Researcher: The target is a DUF4936 domain-containing protein from Burkholderiales.

Target sequence: MQMSQQWFIYYRIRAEDQAEVIQAVRAFQSALCERWPGLMAQVLRRADRQSELLTLMETYEFEPDRVADDPAWSAGGLPRDIEHAALTLAPWLQSARHTEEFVPCV

Starting minibinder sequence: QRKKMSKKDKKFIKKAYDYFEAYQKGASKEELKKLFLEIFDFLKKNPLANPFATKNVLEYLEKEFKELFFN

This is the structural model for those sequences.
């Protein structure tokens, strides 16, 4: 019930592109949340500053009582869906997308 | 003044999003293969303005090619 994975994906973009990138990320996060019931997604910006580059972080997790039994989820479909959507970000990326997967501690 | 995104970059974004949408809607494997190849062929003829981004996308597409066409 509380064993859902959490995914954190971070990368660099140019500060001048911030508004467009965040809009694009929120658009595909909305589509992902429609596909994956109970999926919660956010996009965050690292608080550090004074750079032409910014670090964004996408977060994904399922609501505590919404562990998906969807075959696509159990076959790792969500990570693939995220990366398929993230192809739209490619022209803005200034670094690779770095993915970290975490599970709750028991 | 902000750098403008090229027309080629905008076209890439649209093709990438069309693939993502088709995948989300459960499109057939044949349609997904077609859309994937359109992205791949487009990028080969029209590298992204950022060469680092071009390299990263090509690496991803080659990996995804195995998943889509071998499985």
């Amino acid at each position: 019930m509380q064993m859902s994975q959490q995914w954190f994906i971070y990368y660099r973009i140019r500060a001048e592109d911030q508004a467009e990138v965040i809009q694009a990320v929120r658009a595909f996060q909305s589509a992902l949340c429609e596909r994956w019931p109970g999926l919660m997604a956010q996009v965050l910006r690292r608080a550090d500053r004074q750079s032409e580059l910014l670090t964004l972080m996408e977060t994904y997790e399922f609501e505590p009582d919404r562990v998906a039994d969807d075959p696509a989820w159990s076959a790792g479909g969500l990570p693939r869906d995220i990366e398929h959507a993230a192809l739209t970000l490619a022209p803005w990326l200034q670094s690779a997308r770095h993915t970290e997967e975490f599970v709750p501690c028991v | 003044q902000r750098k403008k995104m090229s027309k080629k970059d905008k076209k890439f974004i649209k093709k990438a999003y069309d693939y993502f949408e088709a995948y989300q809607k459960g499109a057939s494997k044949e349609e997904l293969k077609k859309l994937f190849l359109e992205i791949f062929d487009f990028l080969k003829k029209n590298p992204l303005a950022n060469p680092f981004a071009t390299k990263n996308v090509l690496e991803y597409l080659e990996k995804e090619f195995k998943e889509l066409f071998f499985n």

Modeller: All structures here are computer models, and the effects on binding are predicted from them rather than measured.

Researcher: What happens with the binder mutations R to Y at position 2 and V to A at position 57?

Modeller: The variant ranks about the same, so the starting design stays. Both positions are peripheral here. Loop residue 2 trades a faint contact with target E20 for one with E16, and residue 57 in helix 3 only grazes target L87 and A90 either way.

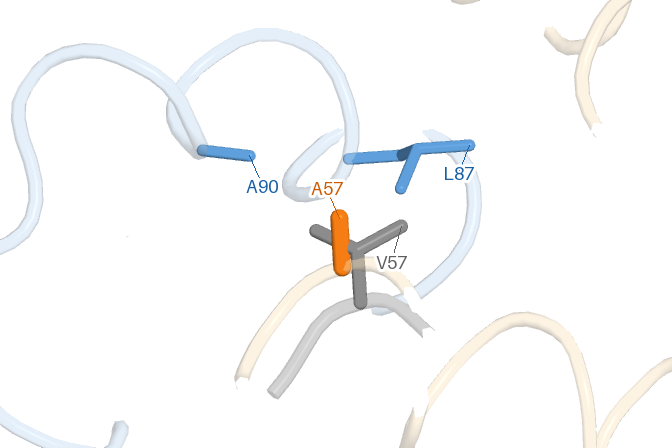
V to A at position 57 beside target L87 and A90, with the old side chain gray, the new one orange and target residues blue. The close-ups each come from a single predicted structure, whose polar contacts are dashed; the text follows the consensus of the predictions, so the two can differ.

Researcher: And F to T at position 12, N to L at position 56 and V to N at position 57?

Modeller: That ranks lower than the start. In helix 3, L56 gains packing against target L93, while N57 stays marginal. In helix 1, the smaller T12 keeps target P91 but loses A90. Binder F20 also leaves target H84, and binder E64 loses its salt bridge to target R80. These losses may outweigh the new packing.

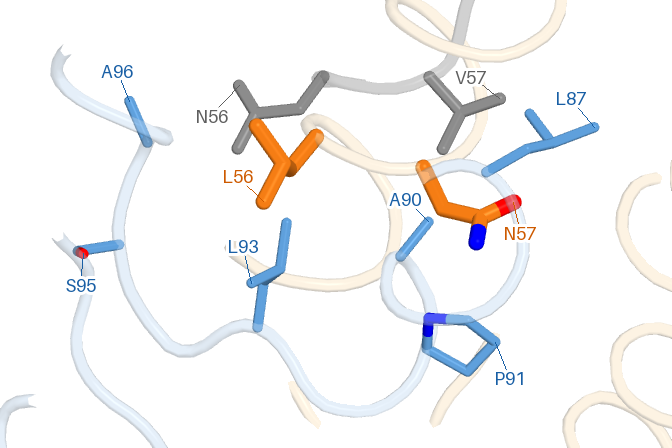
N to L at position 56 and V to N at position 57, with target L87, A90, P91 and L93.

Researcher: What about M to L at position 5, Y to T at position 23 and E to K at position 31?

Modeller: This is predicted to bind better and becomes the best design so far. In helix 1, Y23 lay against target D81 and H84; the compact T23 keeps H84 and makes a backbone hydrogen bond to target R35. Loop residue 5 still rests on target W92, and residue 31 in helix 2 has no lasting target contact. Position 23 is the likeliest contributor, though this variant doesn't isolate it.

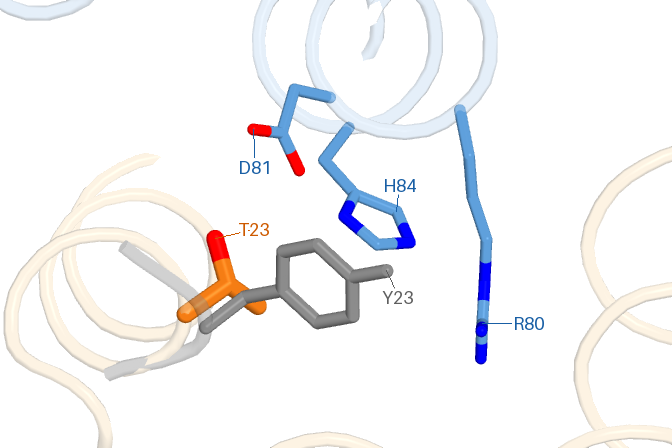
Y to T at position 23, with target R80, D81 and H84.

Researcher: Building on that, T to D at position 23, L to Y at position 48 and L to Y at position 61?

Modeller: It ranks far lower. D23 hydrogen-bonds to target H84 but puts a negative charge beside target D81, which probably repels it. Loop residue 48 shifts from target A90 to P91, and Y61 settles against target L87, while binder E64 loses its hold on H84.

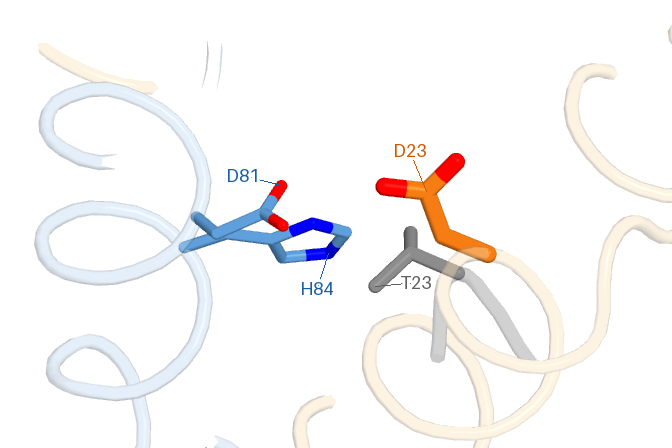
T to D at position 23, with target D81 and H84.

Researcher: How about L to V at position 5, T to N at position 23 and L to K at position 48?

Modeller: Together they are predicted to impair binding severely. V5 still meets target W92. N23 retains the backbone bond to target R35 but stops packing on H84, and K48 gives up the contact leucine made with target A90. A charged side chain plausibly suits that nonpolar spot poorly.

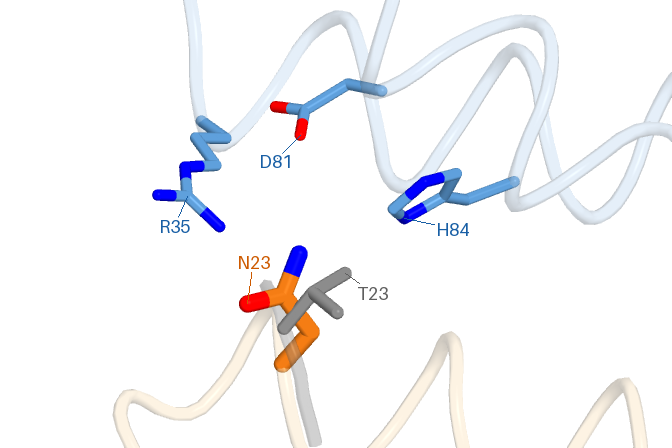
T to N at position 23, with target R35, D81 and H84.

Researcher: L to M at position 5, with Q to E at position 24?

Modeller: The pair underperforms in silico. In helix 1, Q24 hydrogen-bonded to target D81. E24 lies against target R35 but replaces that bond with a like charge near D81. This seems the likelier cost, since M5 keeps target W92 and adds P91.

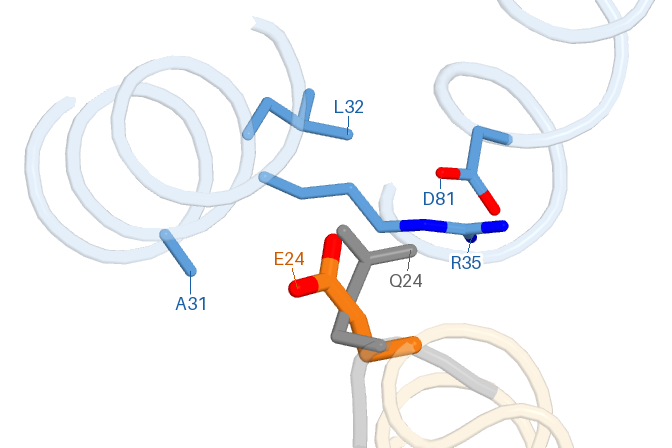
Q to E at position 24, with target A31, L32, R35 and D81.

Researcher: What comes of D to S at position 9, Y to F at position 60 and E to K at position 64?

Modeller: The variant is predicted to bind worse. S9 still touches target P91. In helix 3, F60 preserves the ring's packing but lacks the hydroxyl that bonded to target H84. K64 also loses H84, and turns a salt bridge with target R80 into a meeting of positive charges. Either helix 3 change could be responsible.

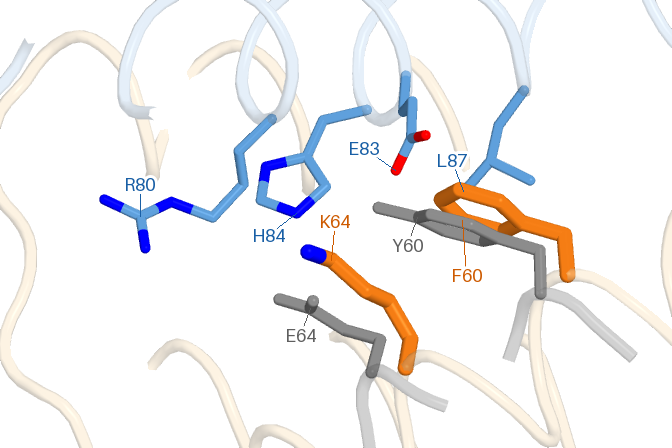
Y to F at position 60 and E to K at position 64, with target R80, E83, H84 and L87.

Researcher: And Q to S at position 24 alone?

Modeller: It ranks far below the best design so far. S24 makes a backbone hydrogen bond to target R35, but glutamine's bond to target D81 is gone, perhaps because serine is too short. Binder Y60 also loses its hydrogen bond and packing with target H84.

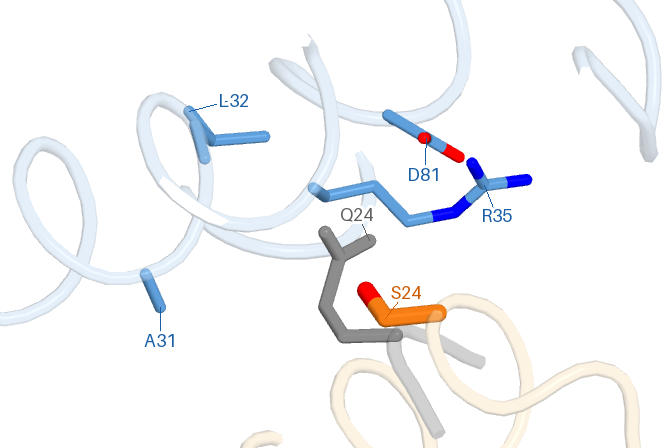
Q to S at position 24, with target A31, L32, R35 and D81.

Researcher: What about L to M at position 5 with T to Y at position 23?

Modeller: Restoring these two starting residues ranks lower. Residue 5 contacts target W92 either way. Y23 spreads over target R80, D81 and H84, but the backbone bond to target R35 disappears, as does the bond from binder Q24 to D81. The bulky ring may disturb its neighbour.

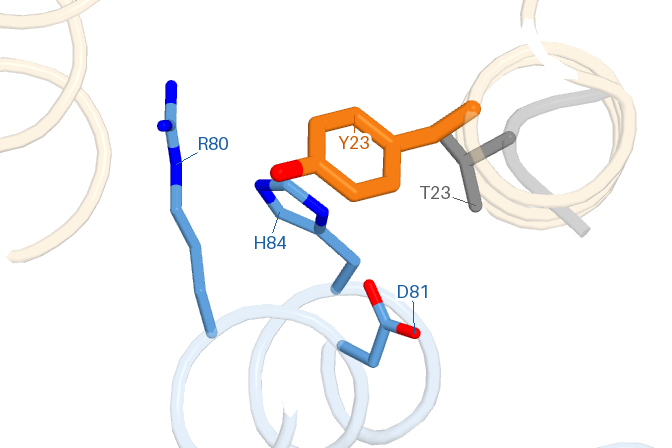
T to Y at position 23, with target R80, D81 and H84.

Researcher: And T to Y at position 23 by itself?

Modeller: That is predicted to bind far worse, which directly favors threonine here. Y23 packs against and hydrogen-bonds to target R35 and D81, but binder Q24 loses its bond to D81, and target H84 loses packing from binder F20 and a bond from binder E64. Tyrosine seems to gain contacts at other residues' expense. The contacts don't settle why the drop is milder alongside M5.

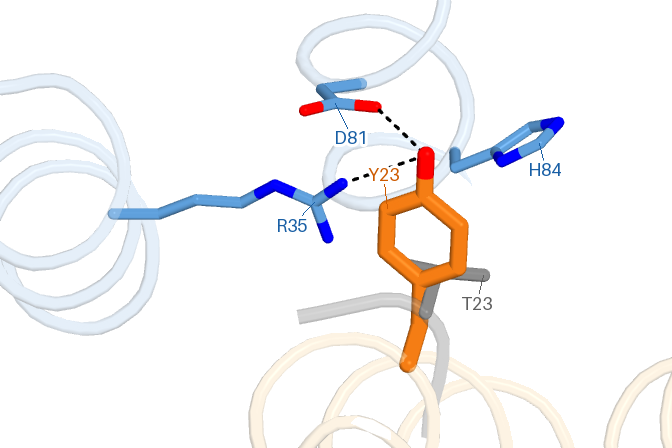
T to Y at position 23, with target R35, D81 and H84.

Researcher: Q to D at position 24, together with E to P at position 64?

Modeller: This underperforms badly in silico, and the binder can't be placed reliably, so its new contacts are unknown. Aspartate might be repelled by target D81, glutamine's former partner. Proline could distort helix 3 and cannot replace glutamate's bonds to target R80 and H84.

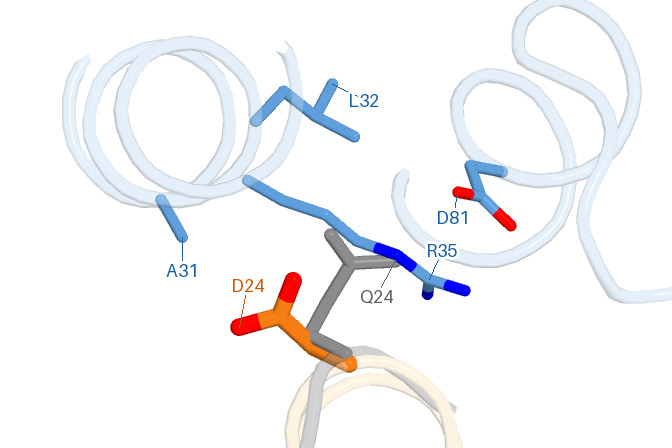
Q to D at position 24, with target A31, L32, R35 and D81.

Researcher: How do F to M at position 12 and Y to M at position 60 fare?

Modeller: They are predicted to impair binding. F12 covered target A90 and P91, whereas M12 only brushes L87 and P91. M60 keeps target L87 but loses E83 and H84, including the hydrogen bond. Flexible methionine apparently substitutes poorly for a broad ring at one or both sites.

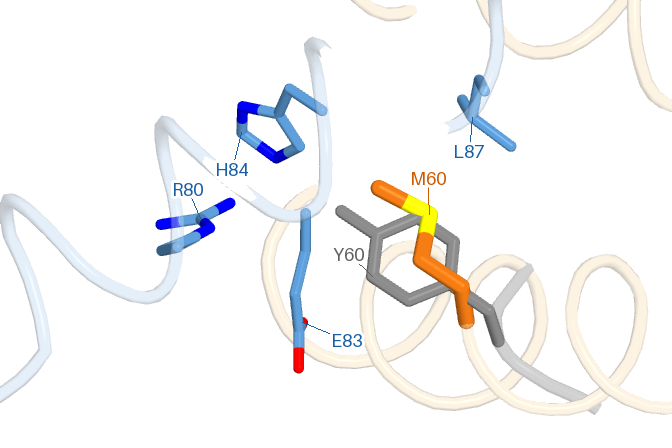
Y to M at position 60, with target R80, E83, H84 and L87.

Researcher: And F to L at position 12, Y to D at position 19 and L to Q at position 48?

Modeller: The variant ranks far lower, with no dependable bound arrangement to inspect. Previously F12 lay on target A90 and P91, Y19 on target H84, and L48 on target A90. Making all three smaller or more polar may remove too much nonpolar surface.

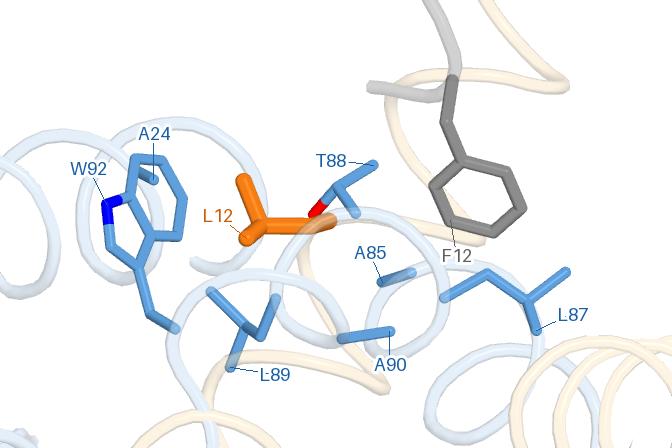
F to L at position 12, overlaid on the earlier design's pose, with target L87, T88, A90 and W92.

Researcher: What does Q to L at position 24 do?

Modeller: It is predicted to improve binding and is carried forward. Leucine exchanges the hydrogen bond to target D81 for packing against target A31, R35 and D81. Even charged residues have carbon stretches that a nonpolar side chain can cover, which probably explains the gain. Binder T23 switches its hydrogen bonding from target R35 to H84, and binder L48 adds target P91, although binder Y60 loses H84.

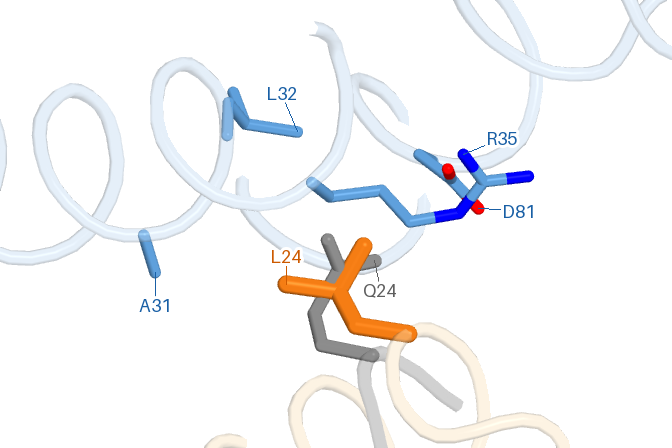
Q to L at position 24, with target A31, L32, R35 and D81.

Researcher: From there, D to E at position 9 and I to L at position 39?

Modeller: This ranks higher and becomes the best design so far. The local contacts don't explain it: residue 9 in helix 1 still sits on target P91, and residue 39 in helix 2 still only skims target L87. Binder Y60 regains its hydrogen bond and packing with target H84, so the benefit may be indirect.

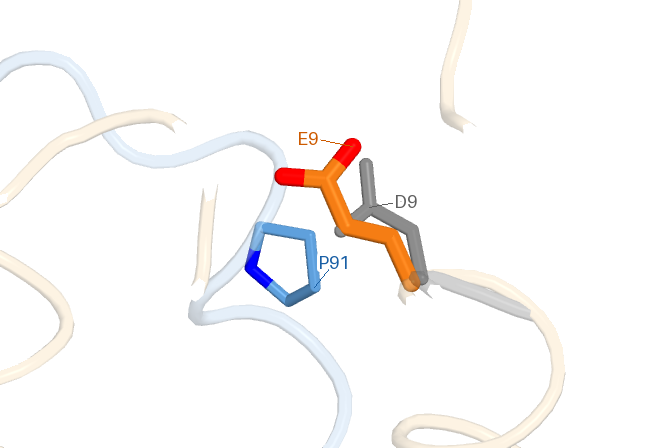
D to E at position 9, with target P91.

Researcher: What about E to K at position 9, Y to V at position 19 and L to V at position 61?

Modeller: That combination underperforms in silico. K9 keeps target P91, V19 remains at the fringe of target H84, and V61 loses a faint contact with target L87. Elsewhere, binder R2 loses a salt bridge to target E16, and binder L5 and I13 slip off target P91 and T88, respectively. No single mutation can be blamed.

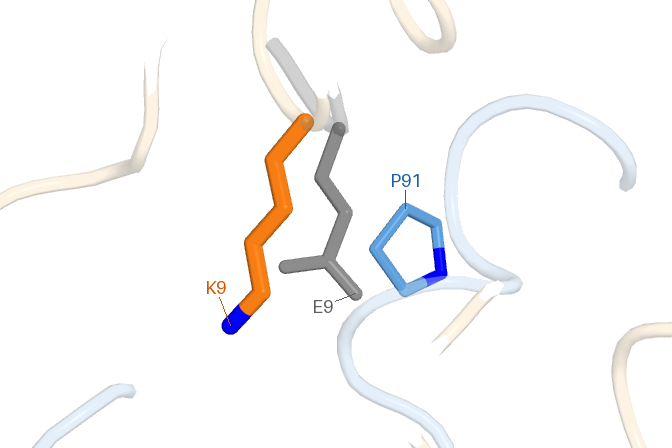
E to K at position 9, with target P91.

Researcher: F to M at position 20, L to N at position 24 and L to F at position 39?

Modeller: This is predicted to bind much worse. In helix 1, F20 spanned target F28, A31, L32, H84 and A85; M20 retains only A85. N24 swaps leucine's packing for a hydrogen bond to target R35. F39 now presses on target L87, but binder I13 and Y17 both leave target T88. Lost packing along helix 1 is the probable cause.

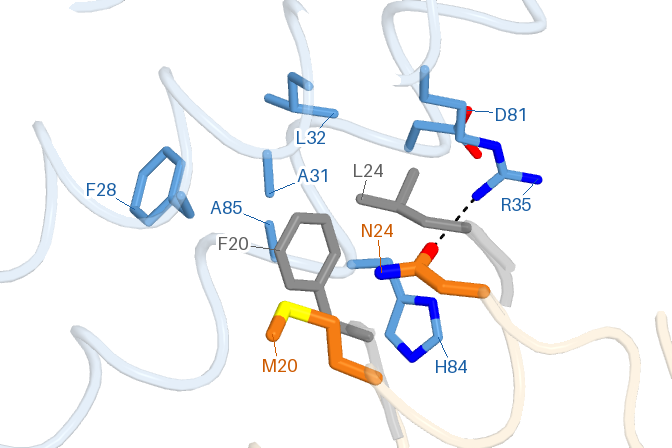
F to M at position 20 and L to N at position 24, with target F28, A31, L32, R35, D81, H84 and A85.

Researcher: And R to H at position 2 with E to W at position 9?

Modeller: It ranks lower. H2 still touches target E16, but histidine, shorter and usually neutral, loses arginine's salt bridge, which may account for part of the drop. W9 reaches only target P91 despite its size, and binder I13 loses target T88.

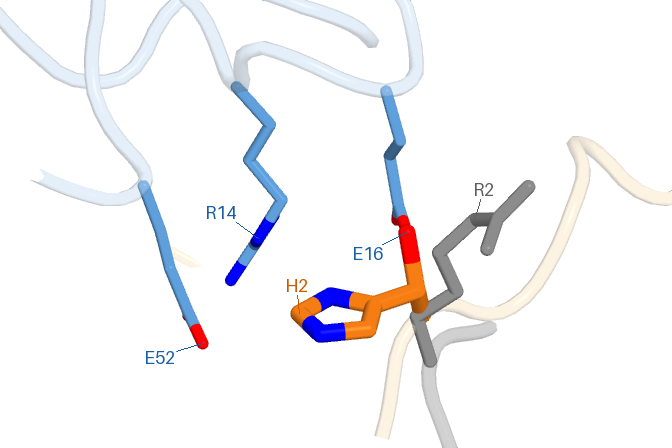
R to H at position 2, with target R14, E16 and E52.

Researcher: Which design is best overall?

Modeller: The one combining M to L at position 5, D to E at position 9, Y to T at position 23, Q to L at position 24, E to K at position 31 and I to L at position 39. It ranks far higher than the start, and its interface is predicted with confidence.

Final sequence: QRKKLSKKEKKFIKKAYDYFEATLKGASKEKLKKLFLELFDFLKKNPLANPFATKNVLEYLEKEFKELFFN

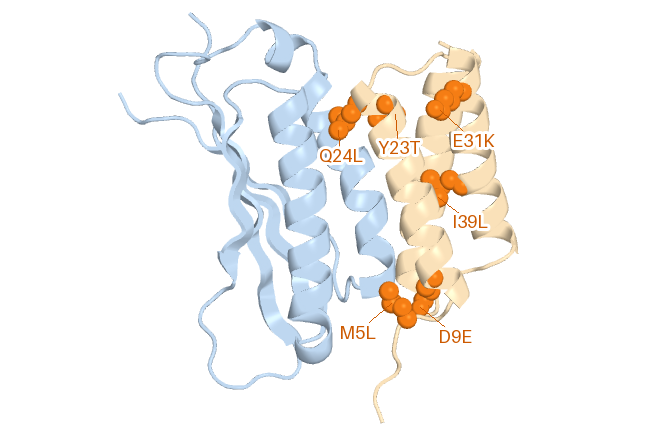
The final complex, with the target pale blue, the binder pale orange and side chains that differ from the start as orange spheres.

Researcher: What does this target want from a binder?

Modeller: The predictions favor a largely nonpolar face on helix 1. Binder F20 sits among target F28, A31, L32, H84 and A85, while binder F12, I13, A16 and Y17 together cover target L87, T88, P91 and W92. Loop leucines at binder positions 5 and 48 extend that packing around target P91. Single mutations give the clearest preferences: threonine over tyrosine at position 23, and leucine over glutamine or serine at position 24.

Around this core, they favor binder Y60 and E64 hydrogen-bonding to target H84, binder E64 and E67 pairing with target R80, and binder R2 pairing with target E16, though R2 appears dispensable in the starting design.

They disfavor acids at binder positions 23 and 24 near target D81, lysine or proline at 64, lysine or glutamine at 48, and losing the rings at 12, 20 and 60. Those cautions come from combined mutations, so each is less certain on its own.